# Predicted effects of substitutions in a nanobody against a DinB-like domain protein

A histidine followed directly by a glutamate marks the centre of this site, on a helix of the target, the DinB-like domain-containing protein from a Vulcanimicrobiota bacterium. Oily side chains lie around the pair, and charged ones, both acidic and basic, lie further out. The binder is a nanobody that reaches the site mainly through its three variable loops (CDR1, CDR2 and CDR3). Every structure and every effect on binding described here comes from a prediction model; none has been measured in a laboratory.

Target sequence: MSAARARARRYGLRVVFADLGDWAACELLAEYDARNREIRVNRRVAGSLRGTELRRFVDLAVAHELYHHREAIGEVRRLEKRSEREAAADAFALTVVALQ

Starting nanobody: QVQLVESGGGLVQAGGSLRLSCAASRRTEVLNAIAWFRQAPGKEREFVAKIRLLGGGTTYGDSVKGRFTISRDKGKNTVYLQMDSLKPEDTAVYYCAARRLFNKRPGEGAYDYWGQGTQVTVSS

Modelled complex:
């Protein structure tokens, strides 16, 4: 189990693979569902990857969505601008992946 | 920030070809996709093609499938759009755009960085 998935599990979050659609300009890569305590990774994207690339995608996706859980429970400060919040989630994800 | 610079636009006769380039000025490790959009006068901006930086998966708009090919030069952080069998309806300003890791907005709102655009004109 990767460090990112292990972290999500310690927060009580399930990581599941689900069909989140496939839109031409972009597909939804992953999403965090606070109500159901769930991180959903898009099975269509994951199914197009293998090996190291698949593991990296899943780890980045899980870590990014975990950051949003940390915002929701007050563990990290929710920055005022959405762009700043997304940048922080990306930075957190890259840090988690680099430590494995 | 990531800066995107398009090049390769111009005037071409119908049936001809052009190759557009999009150079990214910084490391692409924070990006998950680079795409091309186009906008003709009086029309909404239209998705043309994208390439996912992880895995290399490509997606094309219906109007360009089979005629356009998106590709990437990993060593130069450059993405190309090869446009073959060009038609007058392909006339537009073509924009390179980049999507940060997990931007969740639909459509063109999913793209955080945009180039200035390059004009492609296809004459009959």
């Amino acid at each position: 189990m990767s460090a990112a998935r292990a972290r999500a599990r310690r927060y009580g979050l399930r990581v599941v693979f689900a069909d989140l659609g496939d839109w031409a300009a972009c597909e939804l890569l992953a999403e965090y569902d606070a109500r159901n305590r769930e991180i959903r990774v898009n099975r269509r994207v994951a199914g197009s990857l293998r090996g190291t690339e698949l593991r990296r995608f899943v780890d980045l996706a899980v870590a990014h969505e975990l950051y949003h859980h940390r915002e929701a429970i007050g563990e990290v400060r929710r920055l005022e601008k959405r762009s700043e919040r997304e940048a922080a989630a990306d930075a957190f994800a890259l840090t988690v992946v680099a430590l494995q | 920030q990531v800066q995107l610079v398009e090049s390769g636009g111009g005037l071409v006769q119908a049936g001809g070809s052009l190759r557009l380039s999009c150079a990214a000025s910084r490391r692409t490790e924070v990006l998950n996709a680079i795409a091309w959009f186009r906008q003709a006068p009086g029309k909404e901006r239209e998705f043309v093609a994208k390439i996912r930086l992880l895995g290399g998966g490509t997606t094309y708009g219906d109007s360009v499938k089979g005629r356009f090919t998106i590709s990437r030069d990993k060593g130069k952080n450059t993405v190309y759009l090869q446009m073959d069998s060009l038609k007058p309806e392909d006339t537009a300003v073509y924009y390179c755009a980049a999507r940060r890791l997990f931007n969740k907005r639909p459509g063109e709102g999913a793209y955080d960085y945009w180039g200035q655009g390059t004009q492609v004109t296809v004459s009959s």

Numbering runs sequentially along each chain and does not follow an antibody scheme. The central pair is His64 and Glu65. In the starting model, the binder's Phe102 packs against the target's Leu29, Leu60, Ala61 and His64, while its Lys104 forms a salt bridge with Glu65. Each mutant below is compared with the best design so far.

## 1. Val30 to Met

Val30 lies in CDR1 and packs against the target's Leu94. The substitution keeps the side chain uncharged but makes it longer and more flexible.

The predicted effect is positive and large, and the mutant becomes the best design so far. Met30 still packs against Leu94 and now also reaches the target's Leu60 and Asp90. The likely reason is its greater length, which covers more of the surface. Nearby, the binder's Leu54 gains contact with the target's Leu49, although Asn32 and Phe47 lose theirs.

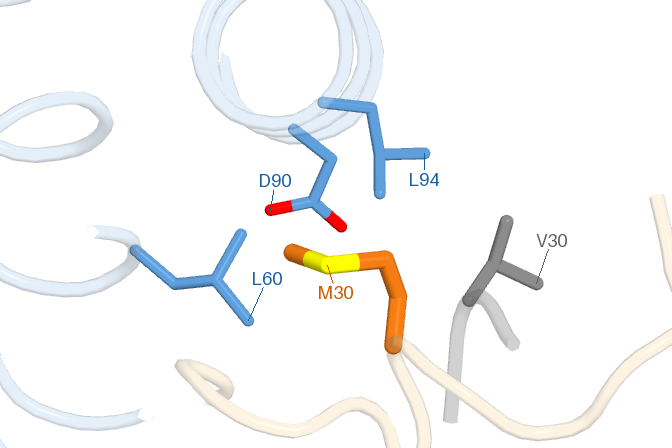
Close-up of Val30 to Met, with the old side chain in gray, the new one in orange and the target's Leu60, Asp90 and Leu94 in blue. These views use one predicted model apiece and draw its polar contacts as dashes; only those that persist from model to model count as bonds in the text.

## 2. Lys104 to Ile

Lys104, in CDR3, packs against the target's Leu28 and forms a salt bridge with Glu65. Isoleucine is oily and carries no charge.

Predicted binding is strongly reduced, and the substitution is dropped. The model no longer places the nanobody reliably, so there are no new contacts to interpret. Loss of the positive charge opposite Glu65 is a probable cause.

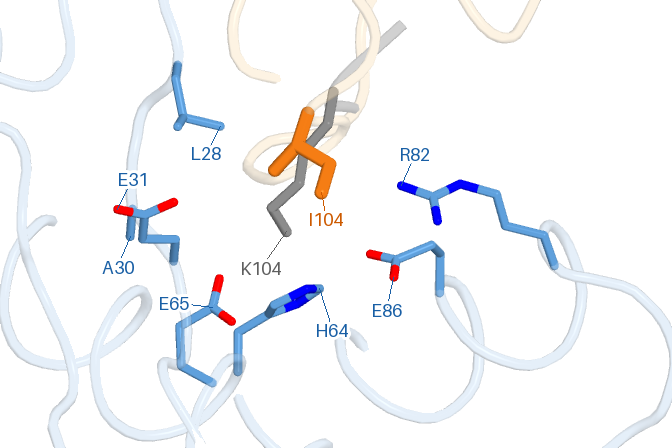
Close-up of Lys104 to Ile, with the target's Leu28, Ala30, Glu31, His64, Glu65, Arg82 and Glu86.

## 3. Leu101 to Ile

Leu101 sits in CDR3 and packs against the target's Leu29 in the best design so far. Isoleucine has the same size and the same oily character, but branches closer to the backbone.

The mutant is predicted to weaken binding by a wide margin and is not kept. No dependable arrangement of the two proteins emerges. Size and polarity cannot account for this; the change in side-chain shape may matter, but the contacts do not show how.

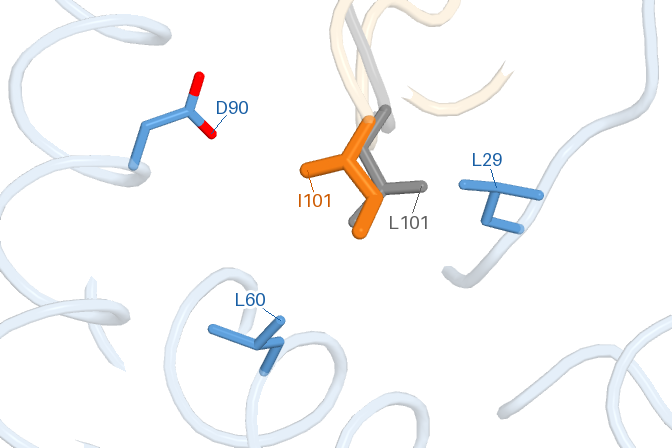
Close-up of Leu101 to Ile, with the target's Leu29, Leu60 and Asp90.

## 4. Leu101 to Ile with Arg105 to His

This mutant pairs the previous CDR3 substitution with a second one. Leu101 packs against the target's Leu29, and Arg105 makes only slight contact with the target's Arg82. Histidine is smaller than arginine and usually less charged.

The predicted effect is negative and large, so neither substitution is carried forward. Again the model finds no trustworthy placement. Leu101 to Ile alone gives a similarly large loss, so the contribution of His105 cannot be read from this result.

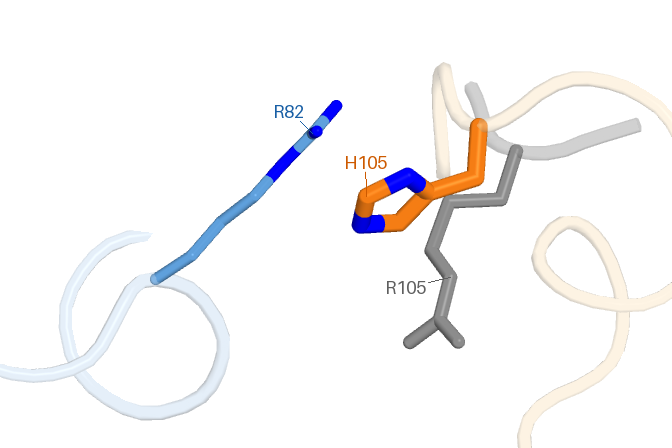
Close-up of Arg105 to His, with the target's Arg82.

## 5. Arg99 to Tyr with Gly107 to Asp

Both positions are in CDR3 and touch the target lightly, Arg99 at Glu27 and Gly107 at Ala25. The first substitution exchanges a charged chain for an aromatic one; the second adds a negative charge.

Predicted binding falls sharply, and the best design so far stands. Tyr99 does gain contacts, packing against the target's Cys26 and hydrogen bonding with Glu27, while Asp107 merely grazes Cys26. Elsewhere Met30 loses Leu60, Arg52 loses Trp23 and Leu54 loses Leu49. The local gains may come at the expense of those contacts, though the two substitutions cannot be separated.

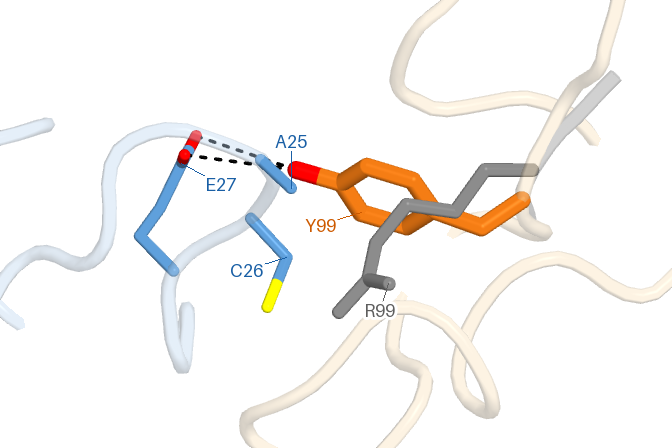
Close-up of Arg99 to Tyr, with the target's Ala25, Cys26 and Glu27.

## 6. Leu54 to Pro

Leu54, in CDR2, packs against the target's Leu49, Glu53 and Phe57. Proline is smaller and its ring makes it rigid.

This substitution is predicted to weaken binding greatly, and Leu54 is retained. Pro54 keeps only the contact with Leu49. The smaller side chain probably cannot cover the area that leucine does.

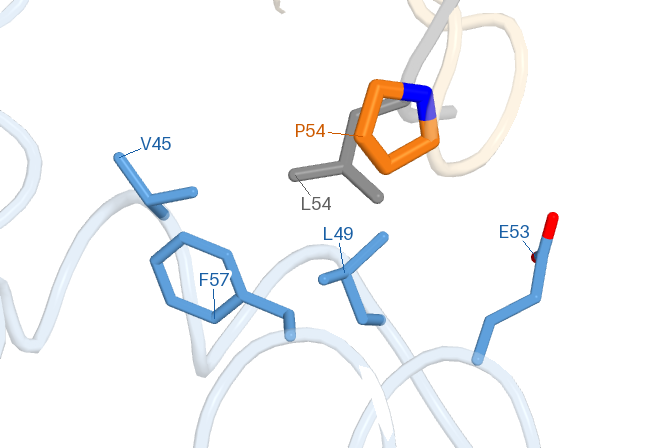
Close-up of Leu54 to Pro, with the target's Val45, Leu49, Glu53 and Phe57.

## 7. Met30 to Leu with Lys50 to Leu and Arg52 to Met

Met30 in CDR1 packs against the target's Leu60, Asp90 and Leu94. In CDR2, Lys50 lightly touches Ala24 and Arg52 packs against Trp23. The three substitutions shorten one oily side chain and remove two positive charges.

The predicted effect is negative and large; none of the three is carried forward. Leu30 keeps Asp90 and Leu94 but loses Leu60, and neither Leu50 nor Met52 holds a lasting contact with the target. Shorter reach at position 30 may contribute, but the share of each substitution is unknown.

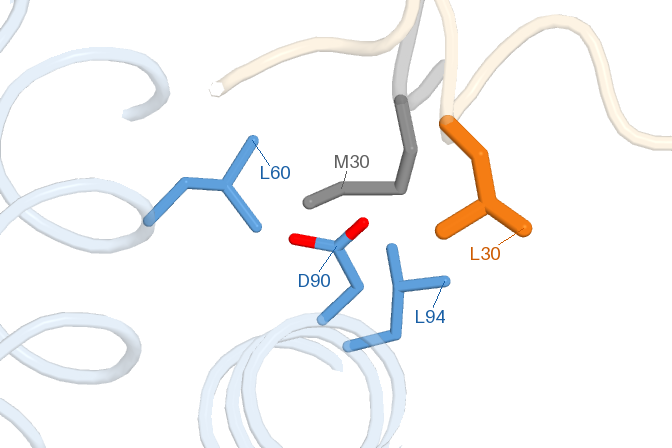
Close-up of Met30 to Leu, with the target's Leu60, Asp90 and Leu94.

## 8. Arg52 to Trp with Lys104 to Ile

Arg52 packs against the target's Trp23, and Lys104 packs against Leu28 while bridging to Glu65. Both substitutions replace a positive charge with a bulky, uncharged side chain.

Predicted binding is much reduced, and the mutant is set aside. The model offers no reliable complex. Lys104 to Ile alone already has this effect, plausibly through the lost charge, so Trp52 can be neither blamed nor cleared.

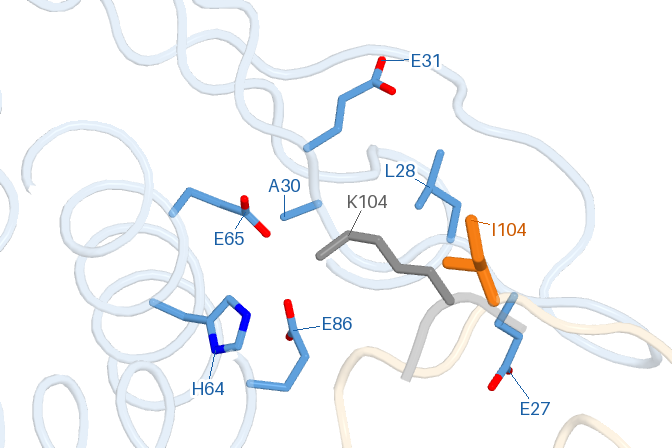
Close-up of Lys104 to Ile, with the target's Glu27, Leu28, Ala30, Glu31, His64, Glu65 and Glu86.

## 9. Met30 to Phe

Met30 packs against the target's Leu60, Asp90 and Leu94. Phenylalanine is also oily, but it is a rigid aromatic ring where methionine is a flexible chain.

The mutant is predicted to weaken binding by a large amount, so methionine stays. Phe30 touches only Leu94. Phe47 now packs against the target's Ala24 and Ala25, and Arg52 hydrogen bonds with Ser48, but these gains do not rescue the prediction. The ring's stiffness may explain the narrower contact.

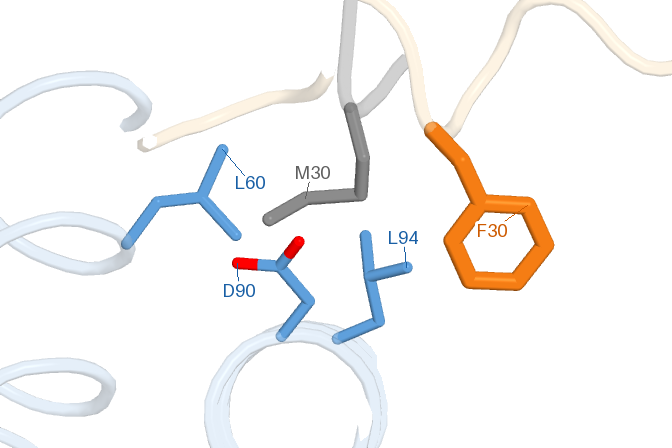
Close-up of Met30 to Phe, with the target's Leu60, Asp90 and Leu94.

## 10. Arg99 to Phe

Arg99 in CDR3 barely meets the target's Glu27. Phenylalanine replaces its positive charge with an oily aromatic ring.

The predicted effect is negative, again by a wide margin, and Arg99 is kept. Phe99 packs against the target's Cys26, and other binder residues gain contact with Trp23, Ala25 and Cys26. In exchange, Met30 loses Leu60 and Arg52 loses Trp23. An aromatic ring here seems to favor this edge of the site over contacts elsewhere.

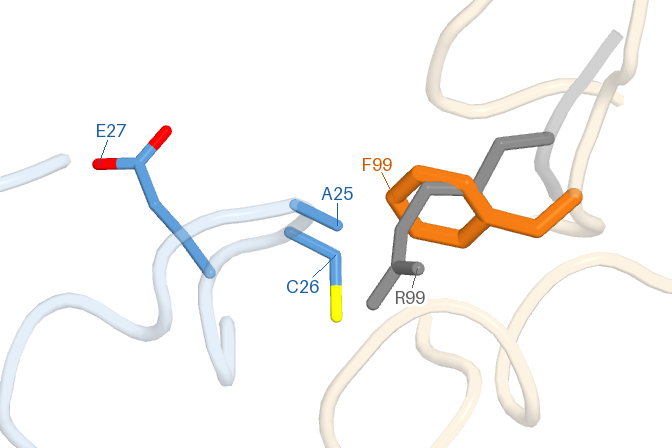
Close-up of Arg99 to Phe, with the target's Ala25, Cys26 and Glu27.

## 11. Arg100 to Val with Lys104 to Asp and Arg105 to Pro

All three positions are in CDR3. Arg100 lightly touches the target's Ser83, Glu86, Ala87 and Asp90; Lys104 packs against Leu28 and bridges to Glu65; Arg105 brushes Arg82. Together, the substitutions remove three positive charges and add a negative one.

Predicted binding is strongly reduced, and all three are discarded. The whole nanobody shifts on the target. Asp104 forms a salt bridge with Arg82 in place of the one with Glu65, Val100 touches only Asp90, and Pro105 has no lasting contact. Reversing the charge near Glu65 is a likely contributor, but the result belongs to the set.

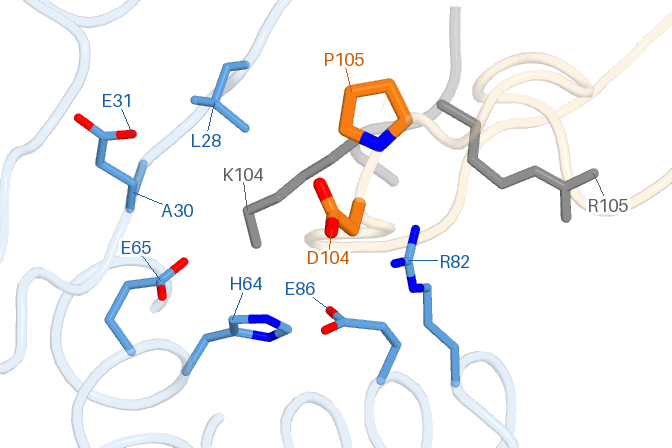
Close-up of Lys104 to Asp and Arg105 to Pro, with the target's Leu28, Ala30, Glu31, His64, Glu65, Arg82 and Glu86.

## 12. Phe102 to His

Phe102, in CDR3, packs against the target's Leu29, Leu60, Ala61 and His64. Histidine keeps an aromatic ring but is smaller and more polar.

This substitution is predicted to weaken binding severely, and Phe102 remains. The binder moves, and His102 packs against the target's His64 and Glu86, leaving Leu29, Leu60 and Ala61 behind. A polar ring is probably a poor match for that oily group.

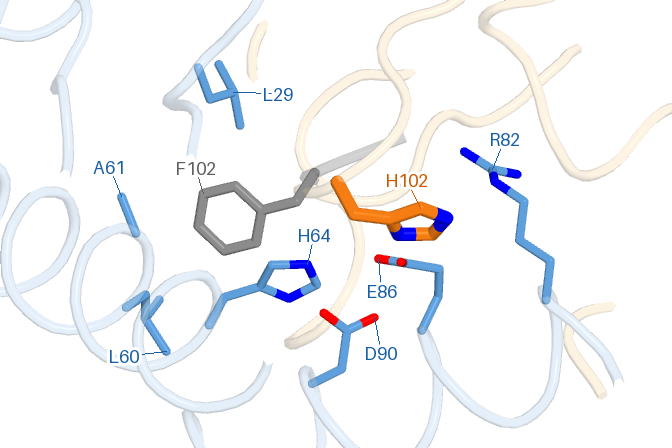
Close-up of Phe102 to His, with the target's Leu29, Leu60, Ala61, His64, Arg82, Glu86 and Asp90.

## 13. Gly55 to Arg with Phe102 to Leu

In CDR2, the backbone of Gly55 hydrogen bonds to the target's Glu53. Phe102 packs against Leu29, Leu60, Ala61 and His64. One substitution adds a long, charged side chain; the other keeps an oily one but removes the ring.

Predicted binding is reduced, plainly but not drastically, and the pair is not adopted. Arg55 forms a salt bridge with the target's Glu27 and packs against Ser48. Leu102 keeps Ala61 and His64 but loses Leu29 and Leu60, perhaps because it is smaller. Which substitution costs more is unresolved.

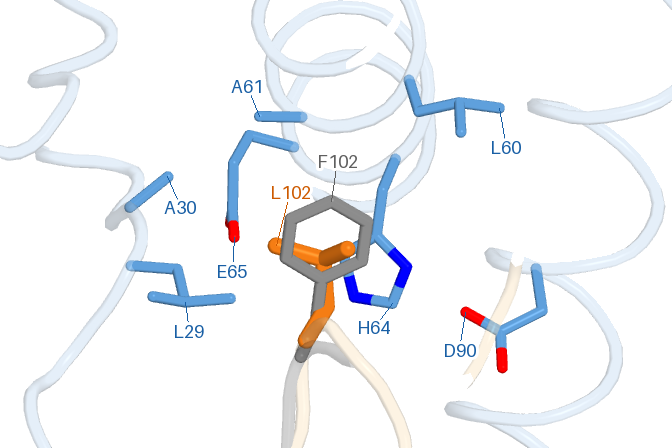
Close-up of Phe102 to Leu, with the target's Leu29, Ala30, Leu60, Ala61, His64, Glu65 and Asp90.

## 14. Phe102 to Arg with Arg105 to Lys

Phe102 packs against the target's Leu29, Leu60, Ala61 and His64, while Arg105 only skims Arg82. The first substitution brings a charge into the oily area; the second preserves the charge it replaces.

The predicted effect is negative and large, and the best design so far is unchanged. No dependable complex is modelled. A charged chain at position 102 is the more probable problem, though the pair was not separated.

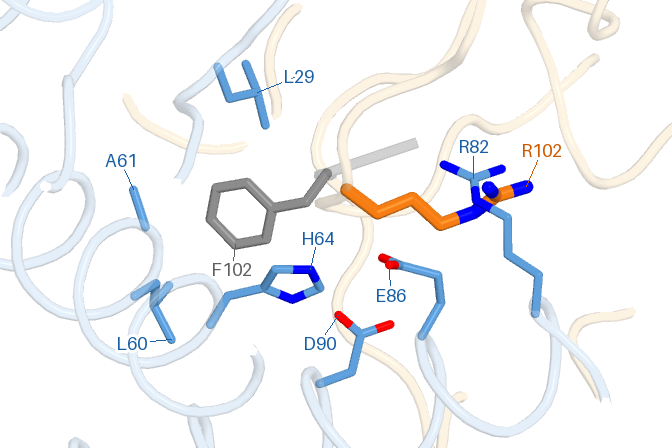
Close-up of Phe102 to Arg, with the target's Leu29, Leu60, Ala61, His64, Arg82, Glu86 and Asp90.

## 15. Arg52 to Asn with Lys104 to Pro

Arg52 packs against the target's Trp23; Lys104 packs against Leu28 and forms its salt bridge with Glu65. Both replacements are shorter and uncharged.

Predicted binding drops heavily, and both original residues are kept. The model cannot settle on a placement. Pro104 cannot supply the charge facing Glu65, which fits the loss, but Asn52 may also play a part.

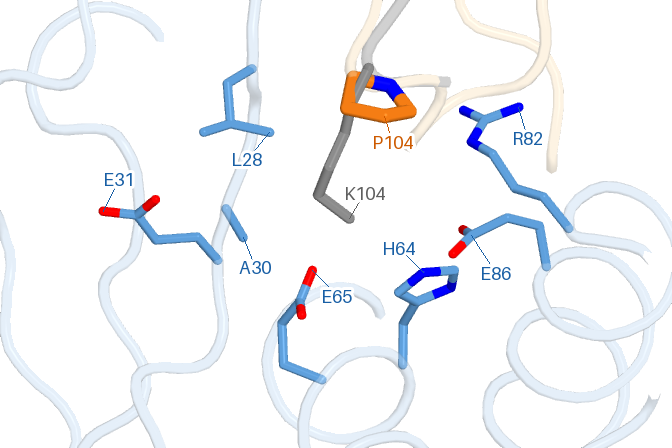
Close-up of Lys104 to Pro, with the target's Leu28, Ala30, Glu31, His64, Glu65, Arg82 and Glu86.

## 16. Arg52 to Ile with Arg100 to Ile and Arg105 to Tyr

Arg52 packs against the target's Trp23, Arg100 makes light contact with Ser83, Glu86, Ala87 and Asp90, and Arg105 grazes Arg82. Three positive charges give way to two oily side chains and one aromatic one.

The mutant is predicted to weaken binding greatly and goes no further. Its modelled placement is unreliable. Loss of positive charge near Glu86 and Asp90 may contribute, but the three substitutions cannot be told apart.

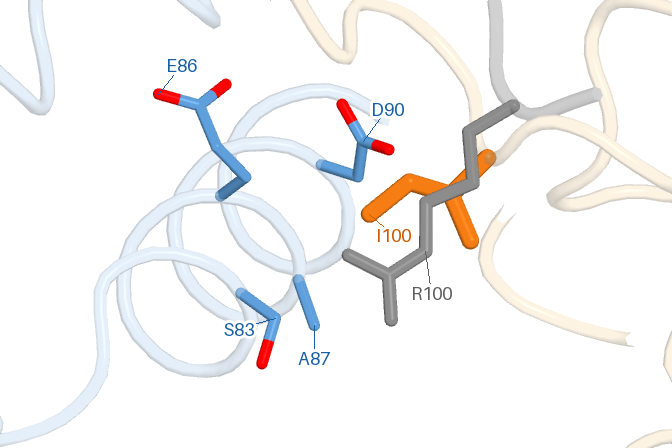
Close-up of Arg100 to Ile, with the target's Ser83, Glu86, Ala87 and Asp90.

## 17. Arg100 to Lys with Arg105 to Ile

Arg100 lightly touches the target's Ser83, Glu86, Ala87 and Asp90, and Arg105 lightly touches Arg82. Here position 100 keeps its positive charge, while position 105 becomes oily.

Predicted binding is essentially unchanged, so the pair is not carried forward. Lys100 forms a salt bridge with the target's Asp90, and Ile105 packs against Arg82. Keeping a positive charge beside Asp90 probably helps preserve the interaction.

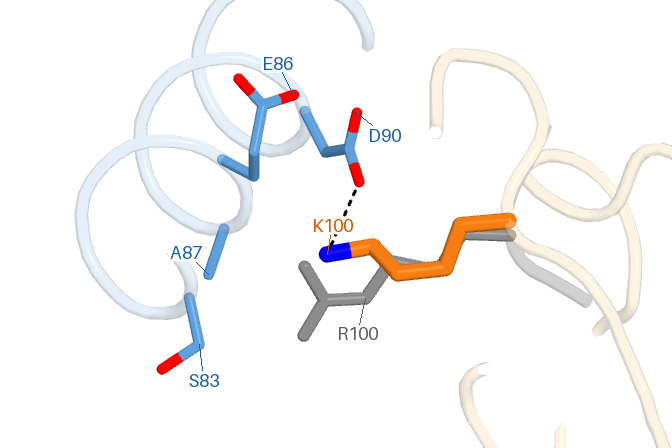
Close-up of Arg100 to Lys, with the target's Ser83, Glu86, Ala87 and Asp90.

## 18. Asn32 to Leu with Asn103 to Glu

Asn32 in CDR1 barely reaches the target's Leu29, and Asn103 in CDR3 barely reaches Glu27. One substitution brings in an oily side chain, the other a negative charge.

Predicted binding is improved, by a clear but not large step, and both substitutions are carried forward in the new best design so far. Leu32 packs against Leu29, and Glu103 forms a salt bridge with the target's Arg82. Oily contact and opposite charges offer a plausible reason, with the credit shared. Phe102 also gains contact with the target's Phe57.

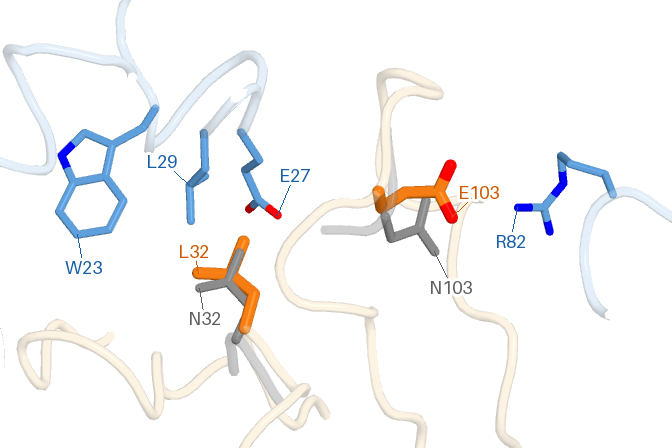
Close-up of Asn32 to Leu and Asn103 to Glu, with the target's Trp23, Glu27, Leu29 and Arg82.

## 19. Ala33 to Asn with Gly55 to Leu and Gly109 to Glu

In the best design so far, Ala33 (CDR1), Gly55 (CDR2) and Gly109 (CDR3) have no lasting contact with the target. The substitutions introduce a polar, an oily and a negatively charged side chain, respectively.

The predicted effect is positive and of clear size, so all three are kept. Leu55 packs against the target's Val45, Ser48 and Leu49, whereas Asn33 and Glu109 still make no steady contact. Added oily surface at position 55 is the likeliest reason, but the three were not tested apart.

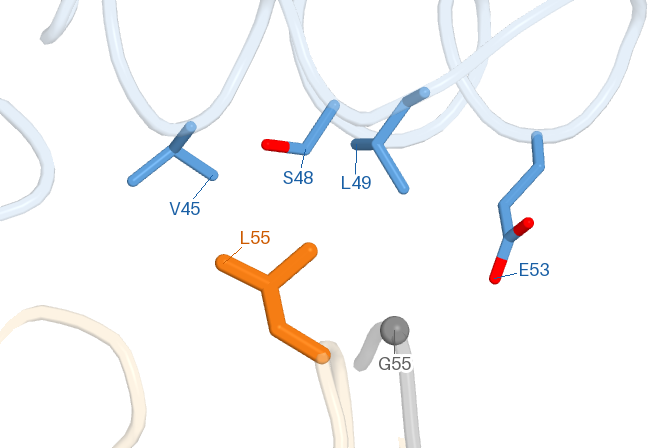
Close-up of Gly55 to Leu, with the target's Val45, Ser48, Leu49 and Glu53.

## The final design

The last mutant is the best overall. It carries Met30, Leu32, Asn33, Leu55, Glu103 and Glu109, and its predicted binding is far better than that of the starting nanobody.

Final nanobody: QVQLVESGGGLVQAGGSLRLSCAASRRTEMLLNIAWFRQAPGKEREFVAKIRLLLGGTTYGDSVKGRFTISRDKGKNTVYLQMDSLKPEDTAVYYCAARRLFEKRPGEEAYDYWGQGTQVTVSS

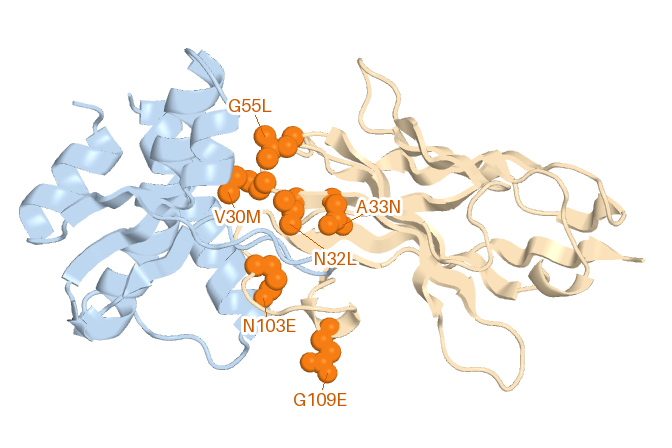
The whole final complex, with the target in pale blue, the binder in pale orange and the side chains that differ from the start as orange spheres.

## What this target wants from a binder

The predictions favor an oily core with matched charges around it. At position 102, phenylalanine covers the target's Leu29, Phe57, Leu60, Ala61 and His64; histidine alone is much worse, and the mutants containing leucine or arginine there also lose. Position 101 favors leucine over isoleucine, for reasons the contacts leave open.

Position 30 favors a long, flexible, oily side chain. Methionine does better than valine or phenylalanine, while leucine was tried only alongside other changes. Leucine at position 54 is favored over proline. Leucines at positions 32 and 55 look useful, though each arrived in a group.

Charge should match the target. Lysine at position 104 faces Glu65, and every mutant that lacks it fares much worse. A positive charge at position 100 suits the area near Glu86 and Asp90, where lysine appears to stand in for arginine. Glutamate at position 103 can pair with Arg82. Position 105 seems more tolerant, since isoleucine there, combined with Lys100, costs nothing in the predictions.

The changes to avoid are an uncharged or acidic residue at 104, a polar or charged one at 102, and an aromatic ring at 99. Arg52 is best left alone for now: every mutant that replaces it loses, but always with other substitutions present. New contacts are also no guarantee, because several mutants gain them in one place and are still predicted to bind less well.